Design review: a helical minibinder against a DUF222 domain-containing protein

A lysine stands at the center of this site, with an arginine directly before it in the sequence, so any binder landing here must answer two neighboring positive charges. The target is a DUF222 domain-containing protein from Actinomycetes, and the sequence used may be one domain of it. Everything below, structures and outcomes alike, was computed with a structural model and is plausible but not confirmed by experiment.

Target sequence: MAIVDLVDEVIRVEFPDDPAGVVAMVKDLITLRNAVEARLAAGAAIIDRLGVAKSLVSTTSKVLQANGAAPAAAARWLRIGTGLAGLDRTAGYFRDEFVSAEHVEAVIRGISHIGGRMVGVMSDDFRGQFERKLLGHAISGAPPAEIGRIARAMGNEVAGEEGGLPAAEDASLNTLDYVITGDGRLSGRFDVDAVTGEKMMSALDVWSRPRPQPDGSADARPPTQRRADALHQLLDCGGGGQGFVSAPKTEVMVTVPADHPDPASLRWMGRPRQQLRVMR
Starting minibinder: MTQAQRDRALYSRIEGAAIMVVSTAYEIGLLAIEAAGSEKAREELERALDRLEREVERLESLFGELN

Structure prediction before any mutation:
């Protein structure tokens, strides 16, 4: 049976009238999506390995896009397909539709993160161990973000056992990513060590205090807007401010995530017991 | 380092050790399913059980430092 025949069958599907039947059909469609994405990721890796894009003076992602893929989807399938090298267990669960592409990418990224916290190259035995751990969480119901959090915690434990820096002190984990949006705005995110974070919060606090308006009325700006305005002021001072010599020119970022990590964000402590025992 | 700082650091290490224990339990569950059809998975399961024992001992040791 050709794949196009399966497409026709999916197009002809009608939802039942009852709620349980709708849920069951949606579950089947999600399973189908996961299976198809597993084949797309594998196909992306094959296309890349065969050098198809080189013969077209292009990239594998562009080849996928020329065949109808959205840019983000093409990039993701390629990352997953190439990232599954050496992760046969994860590739098997992905092919068998137990997990989504999002879960698989979280596992791949998680293993890469743990490896980066190790002193030497991650051995095949350690890669297998961490693969089993993260995949065990995934098939037990952990969402992709939780898999990522767990992997970071494992990385902290590995680093601690090897005498490495705690995550709060490890500047090598710092990131700042941004894009210019379609509206022309700069939008981004960052994740930085404790010292850099303290410097930024202290600098923003100086400039973000409420200020009376010229008519004496209270500052109407919400705290988030005051911090954004403070960022503008800080950049002005760093670029040639009145007497702010030798200060670091830029330690600021585009946006700060509103929620601070706290004990409640450590999901394993609040995770339902059913999720922890699903594989007994 | 103050006592409060030492206590916070110790609780953070306890949390990390506990996450490793929970994660090995999920690994064991995965391997138990696979072990019926795989000698490799049975061997990995035995090693995972040994690791779990050591991870629990580490967690207990960290908890003992609170006293």
């Amino acid at each position: 049976m050709a794949i196009v025949d399966l497409v026709d069958e999916v197009i002809r599907v009608e939802f039942p009238d009852d709620p349980a039947g709708v849920v069951a059909m949606v579950k089947d469609l999600i399973t189908l999506r996961n299976a198809v994405e597993a084949r797309l990721a594998a196909g992306a890796a094959i296309i890349d390995r065969l050098g198809v894009a080189k013969s077209l003076v292009s990239t594998t992602s562009k080849v996928l896009q020329a065949n109808g893929a959205a840019p983000a989807a093409a990039a993701r399938w390629l990352r997953i397909g190439t990232g599954l090298a050496g992760l046969d267990r994860t590739a098997g669960y992905f092919r068998d539709e137990f997990v989504s592409a999002e879960h698989v990418e979280a596992v791949i990224r998680g293993i890469s993160h743990i490896g980066g916290r190790m002193v030497g190259v991650m051995s095949d035995d350690f890669r297998g161990q961490f693969e089993r751990k993260l995949l065990g969480h995934a098939i037990s119901g952990a969402p992709p973000a939780e898999i990522g959090r767990i992997a970071r915690a494992m990385g902290n434990e590995v680093a601690g056992e090897e005498g490495g820096l705690p995550a709060a002190e490890d500047a090598s984990l710092n990131t700042l990513d941004y894009v210019i949006t379609g509206d022309g705005r700069l939008s981004g995110r960052f994740d930085v060590d404790a010292v850099t974070g303290e410097k930024m919060m202290s600098a923003l606090d100086v400039w973000s205090r409420p200020r009376p308006q010229p008519d004496g009325s209270a500052d109407a700006r919400p705290p988030t807007q005051r911090r954004a305005d403070a960022l503008h002021q800080l950049l002005d001072c760093g670029g040639g401010g009145q007497g702010f010599v030798s200060a670091p020119k830029t330690e600021v970022m585009v946006t700060v995530p509103a929620d601070h990590p706290d004990p409640a964000s450590l999901r394993w402590m609040g995770r339902p017991r059913q999720q922890l025992r699903v594989m007994r | 380092m103050t006592q409060a700082q030492r206590d916070r650091a110790l609780y953070s290490r306890i949390e990390g050790a506990a996450i490793m224990v929970v994660s090995t339990a999920y690994e064991i569950g995965l391997l138990a399913i696979e072990a019926a059809g795989s000698e490799k998975a049975r061997e990995e399961l035995e090693r995972a059980l040994d690791r779990l024992e050591r991870e629990v001992e580490r967690l207990e040791s960290l908890f003992g430092e609170l006293n």

The lysine is the target's K133 and the arginine its R132. Around them, the target's helices offer more charge (R89, R149, E157, E161), polar and aromatic groups (Y93, Q129, H137, S140) and nonpolar patches (L135, I139, I150, A153, M154). The starting binder met this surface mostly with its first helix: S23 and T24 hydrogen-bonded near K133, E27 paired with R132 and K133, Y26 lay against G136, H137 and S140, and L30 sat on L135. Its second helix added E44 opposite R132 and R58 opposite E157. Each mutant below was built on the best design so far, called the template, and was compared with it.

1. The first mutant carried A4K, near the start of the binder's first helix. A4 had no steady contact with the target. The mutant scored level with the template, which was kept. K4 found no steady target contact either, so its added positive charge probably had little to act on.

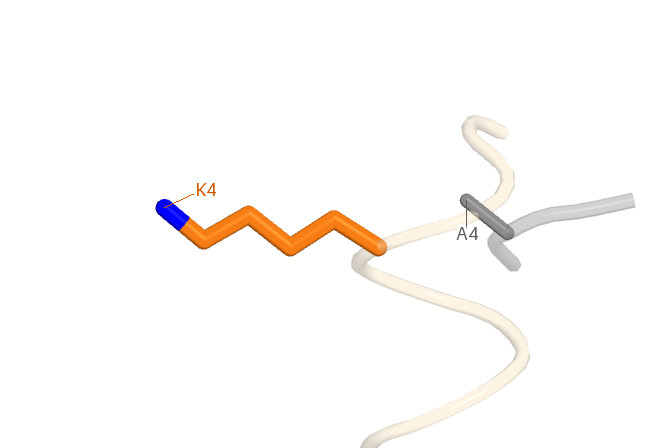
Close-up of A4K, with the old side chain in gray and the new one in orange; no target residue is close enough to be drawn in blue. In every panel, a dashed line is a polar contact in that particular model; the description keeps to bonds found in a majority of the models.

2. Next came G16N, in helix 1. G16 had only grazed the target's E157. This mutant came out ahead in the prediction and became the new template. N16 now rested against A153, and the binder's M20 gained contact with K133. Glycine has no side chain to offer, so the likely benefit was simply having one that could reach the target.

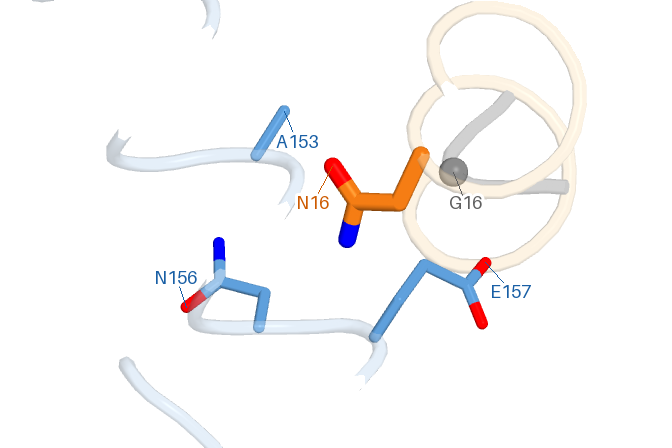
Close-up of G16N beside the target's A153, N156 and E157.

3. Two helix 1 mutations were combined here: A17F + I19V. A17 had lightly brushed the target's E157, while I19 sat against I150 and A153. The pair scored far below the template, which stayed in place. The model did not settle on a reliable binding arrangement, so new contacts could not be read. A large aromatic ring in place of a small alanine may have crowded the interface, but the slimmer V19 changed at the same time and neither mutation can be blamed alone.

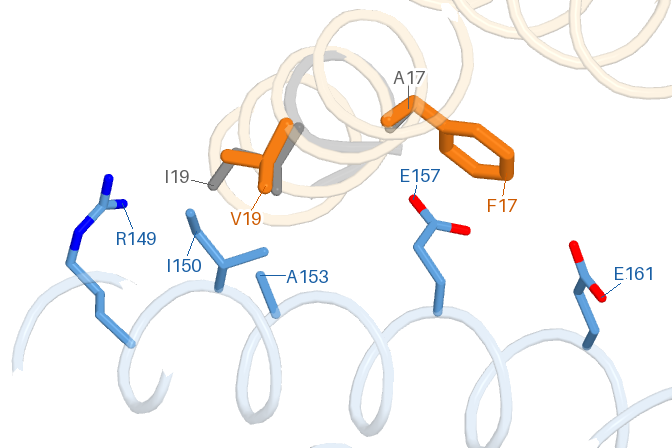
Close-up of A17F + I19V, laid onto the earlier design's pose, near the target's R149, I150, A153, E157 and E161.

4. Another helix 1 pair followed: A17H + S23Q. A17 was again the small residue near E157; S23 lay against K133 and hydrogen-bonded to H137. The mutant was expected to hurt binding badly, and the template was retained. Once more there was no trustworthy pose to interpret. Both side chains became larger, which may have disturbed a close fit, but the test does not separate their effects.

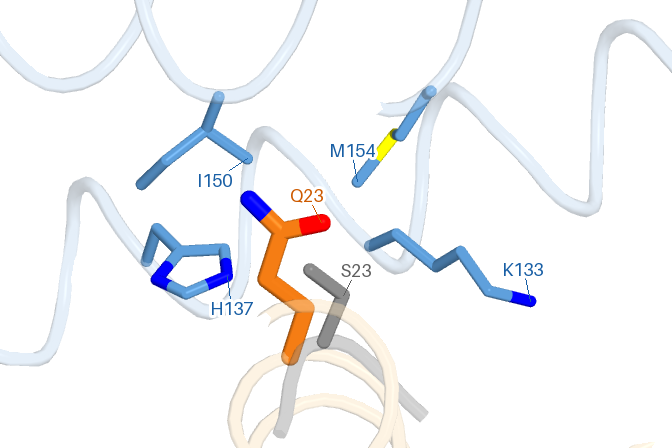
Close-up of S23Q from the A17H + S23Q mutant, laid onto the earlier design's pose, near the target's K133, H137, I150 and M154.

5. V22L lengthened a nonpolar side chain in helix 1. V22 had made only slight contact with the target's H137. The mutant was neither superior nor inferior by the score, and the template did not change. L22 rested more fully against H137, yet this brought no predicted gain. Both residues are nonpolar, so the exchange was probably too mild to matter.

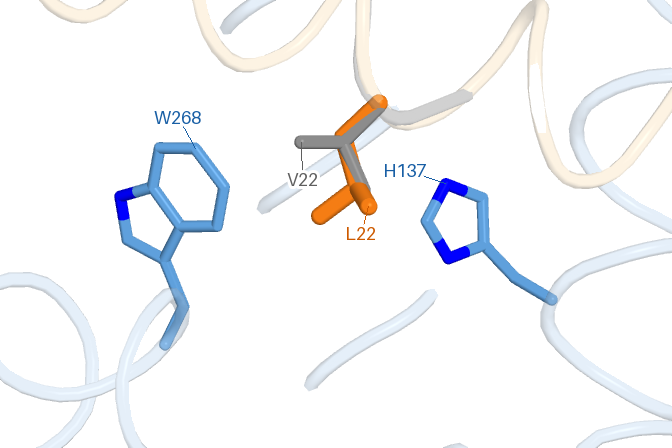
Close-up of V22L near the target's H137 and W268, with the old binder laid onto the new pose.

6. T24W put a large aromatic residue in helix 1 where T24 had hydrogen-bonded to the target's K133. It was predicted to diminish binding, so the template was kept. W24 lay against K133 without that hydrogen bond. Elsewhere, E15 paired with R149, V22 reached H137 and Y26 hydrogen-bonded to S140, but N16 lost A153, M20 lost K133 and R51 lost Q129. The bulk of tryptophan probably pushed neighboring contacts out of place.

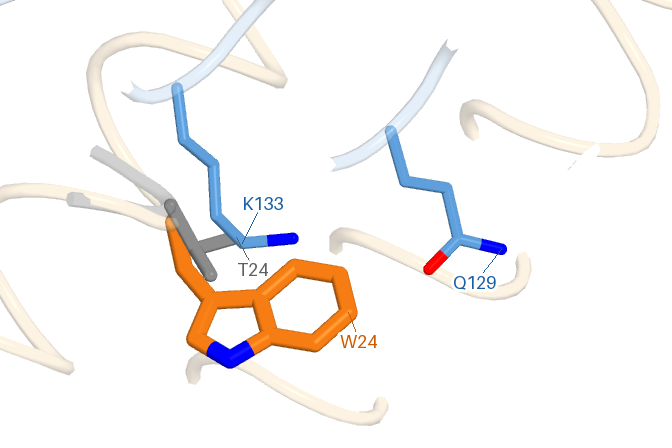
Close-up of T24W beside the target's Q129 and K133.

7. In L30S, a nonpolar helix 1 residue became small and polar. L30 had covered the target's R89, L135 and I139. The mutant scored below the template and was not carried forward. S30 hydrogen-bonded to R132 instead. E15 gained a salt bridge with R149, E34 gained one with R132, and E27 touched Q129, but E27 lost its own salt bridge with R132 and M20 left K133. Serine is too small and polar to replace leucine's nonpolar cover, the likeliest reason for the drop.

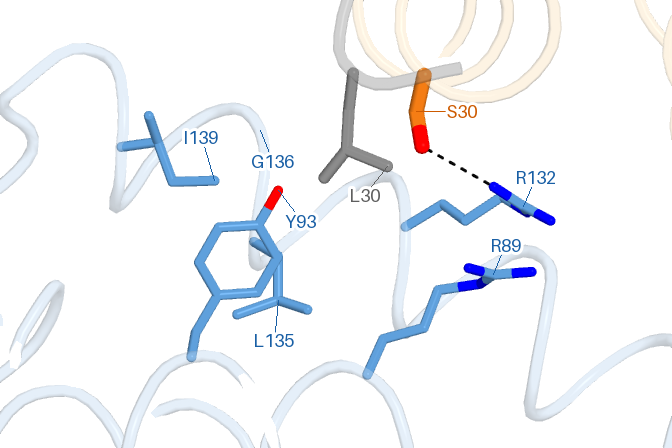
Close-up of L30S near the target's R89, Y93, R132, L135, G136 and I139.

8. E27G removed a whole acidic side chain from helix 1. E27 had lain against R132 and K133 and formed salt bridges with both. The mutant came out far behind in the prediction, leaving the template as it was. The model gave no dependable placement for G27. Losing the negative charge that answered two positive ones is the most plausible cause.

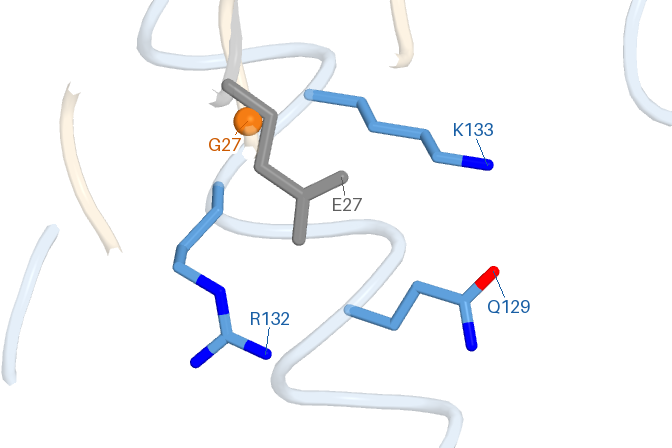
Close-up of E27G facing the target's Q129, R132 and K133.

9. With E44Q, in helix 2, an acid became its neutral amide counterpart. E44 had rested on the target's R132 and formed a salt bridge with it. The score barely distinguished the mutant from the template, which remained in use. Q44 still lay against R132 and hydrogen-bonded to R89. That polar contact may have made up for the lost charge pairing.

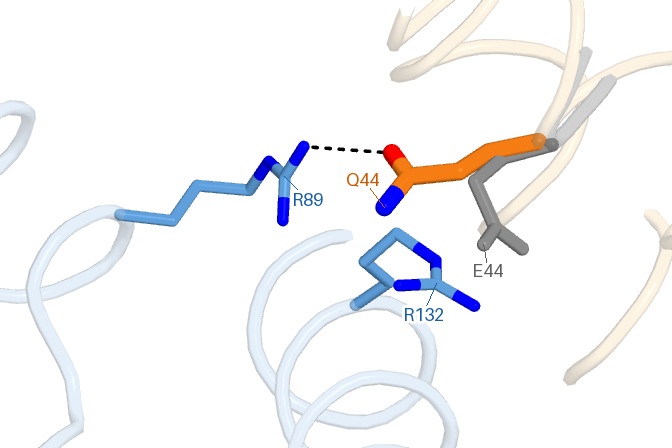
Close-up of E44Q between the target's R89 and R132.

10. L31F exchanged one nonpolar helix 1 residue for a bulkier, aromatic one. L31 had sat against the target's R132. The mutant was inferior by the score, and the template stood. F31 kept the contact with R132, and L30 also reached that arginine, while E15 paired with R149. However, E44 lost its salt bridge with R132. The larger ring may have taken up room that E44 needed beside the same arginine.

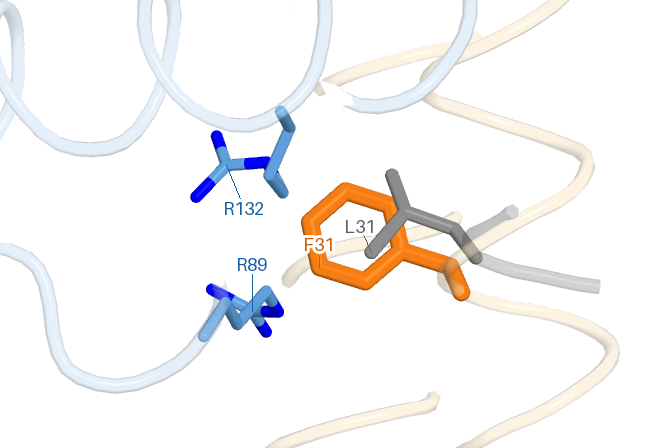
Close-up of L31F near the target's R89 and R132.

11. E34D shortened an acidic side chain in helix 1. E34 had formed a salt bridge with the target's R89 and a hydrogen bond to Y93. No real change in binding was predicted, and the template was kept. D34 held the salt bridge but not the hydrogen bond. The binder's pose also shifted: E27 met Q129, and L30 exchanged L135 for R132. Keeping the negative charge opposite R89 probably preserved most of what this position supplied.

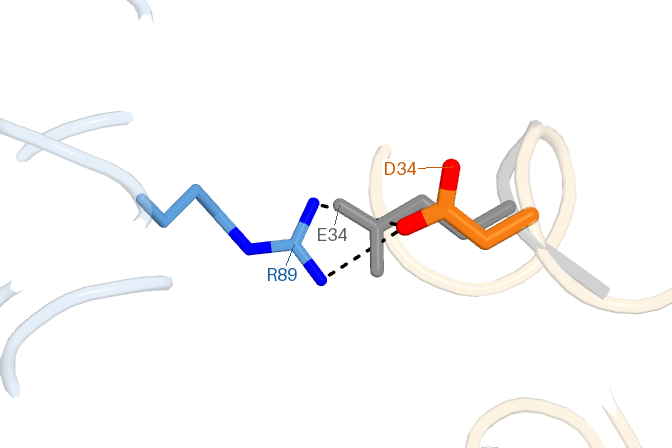
Close-up of E34D beside the target's R89, with the old binder laid onto the new pose.

12. This mutant joined L31N in helix 1 to R58Q in helix 2. L31 had rested on the target's R132, and R58 had lain against E157 in a salt bridge. The combination was expected to hurt binding severely and was not adopted. N31 only skimmed R89 and R132, and Q58 scarcely met E157. Loss of nonpolar cover and loss of a charge pair could each have contributed; their shares are unknown.

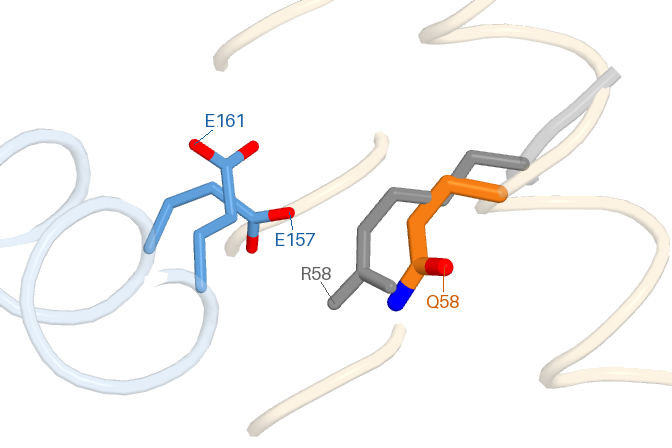
Close-up of R58Q, from the L31N + R58Q mutant, near the target's E157 and E161.

13. E65Q neutralized an acid near the end of helix 2. E65 had no steady contact with the target. The mutant scored above the template and replaced it. Q65 made no steady contact either, so the contacts do not explain the predicted gain.

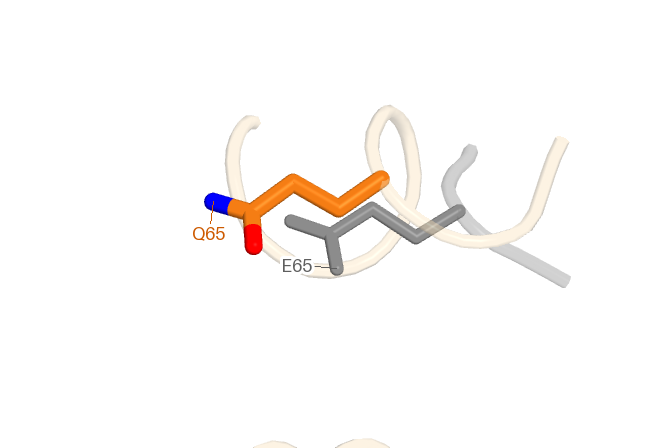
Close-up of E65Q, where no target residue is close enough to be drawn.

14. A25G + I33V trimmed two helix 1 residues. Neither A25 nor I33 had steadily touched the target. Together they were predicted to boost binding, and the mutant became the template. G25 and V33 also stayed clear of the target, and N16 even gave up a contact with E157. The contacts therefore offer no reason for the gain, nor do they show which mutation mattered.

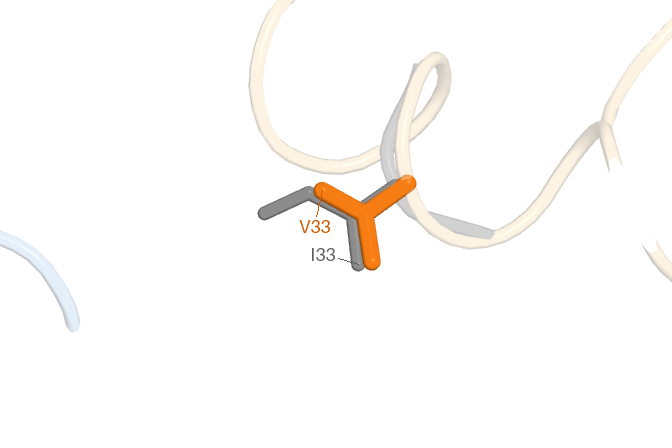
Close-up of I33V from the A25G + I33V mutant, where no target residue is close enough to be drawn.

15. L49I swapped one nonpolar helix 2 residue for another of the same composition. L49 had no steady target contact. The result was a tie by the score, and the template was unchanged. I49 stayed off the target, while E34 came to rest on R89. So similar a side chain, away from the target, would be expected to change little.

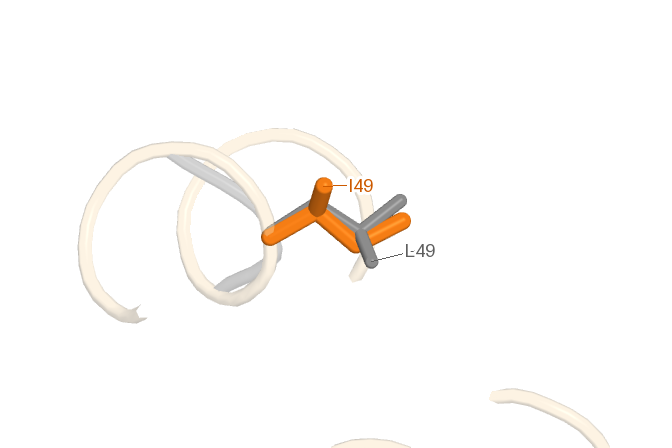
Close-up of L49I, where no target residue is close enough to be drawn.

The overall best design was therefore the A25G + I33V mutant, which also carried G16N and E65Q. It was predicted to be far better than the starting binder, with a confidently modelled interface.

Final minibinder: MTQAQRDRALYSRIENAAIMVVSTGYEIGLLAVEAAGSEKAREELERALDRLEREVERLESLFGQLN

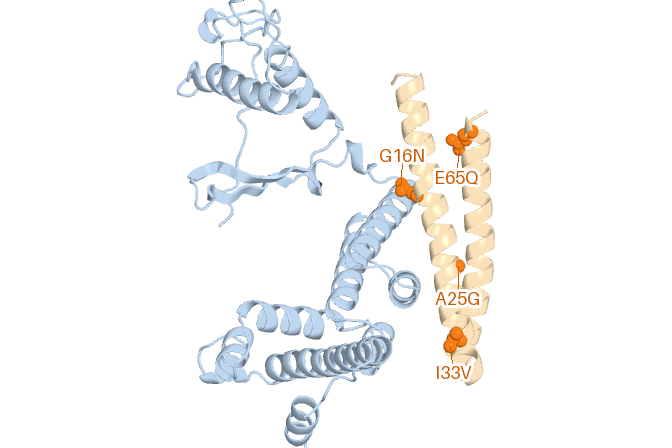
The whole final complex, with the target in pale blue, the binder in pale orange and the side chains that differ from the start as orange spheres.

What this target wants from a binder, as far as the predictions go, is a first helix that meets positive charge with acid and nonpolar patches with nonpolar side chains. Position 27 carried the clearest demand: they favor a glutamate facing R132 and K133, and glycine there was strongly disfavored. Position 34 also suited an acid opposite R89, with aspartate serving about as well as glutamate. At 44, glutamate and glutamine were predicted to be equivalent, so a polar group near R89 and R132 seemed sufficient.

Position 30 favored leucine over serine, against Y93, L135 and I139. Leucine also looked best at 31: phenylalanine was worse, and asparagine appeared only in a poor pair. Threonine at 24, hydrogen-bonded to K133, was preferred to tryptophan. Asparagine at 16 was favored over glycine, while 22 accepted valine or leucine.

Other advice is less certain. Keeping 17 small is prudent, since both mutants with a larger residue there fared very badly, though each carried a second mutation. I19 and S23 are worth keeping for the same guarded reason. R58 faces E157 and E161, where a positive charge makes chemical sense, but its loss was never tested alone. The main things to avoid are removing the acid at 27, putting a small polar residue at 30 and forcing bulky rings into 24 or 31. The gains from E65Q and from A25G + I33V are a reminder that positions away from the target can matter in the prediction for reasons its contacts do not reveal.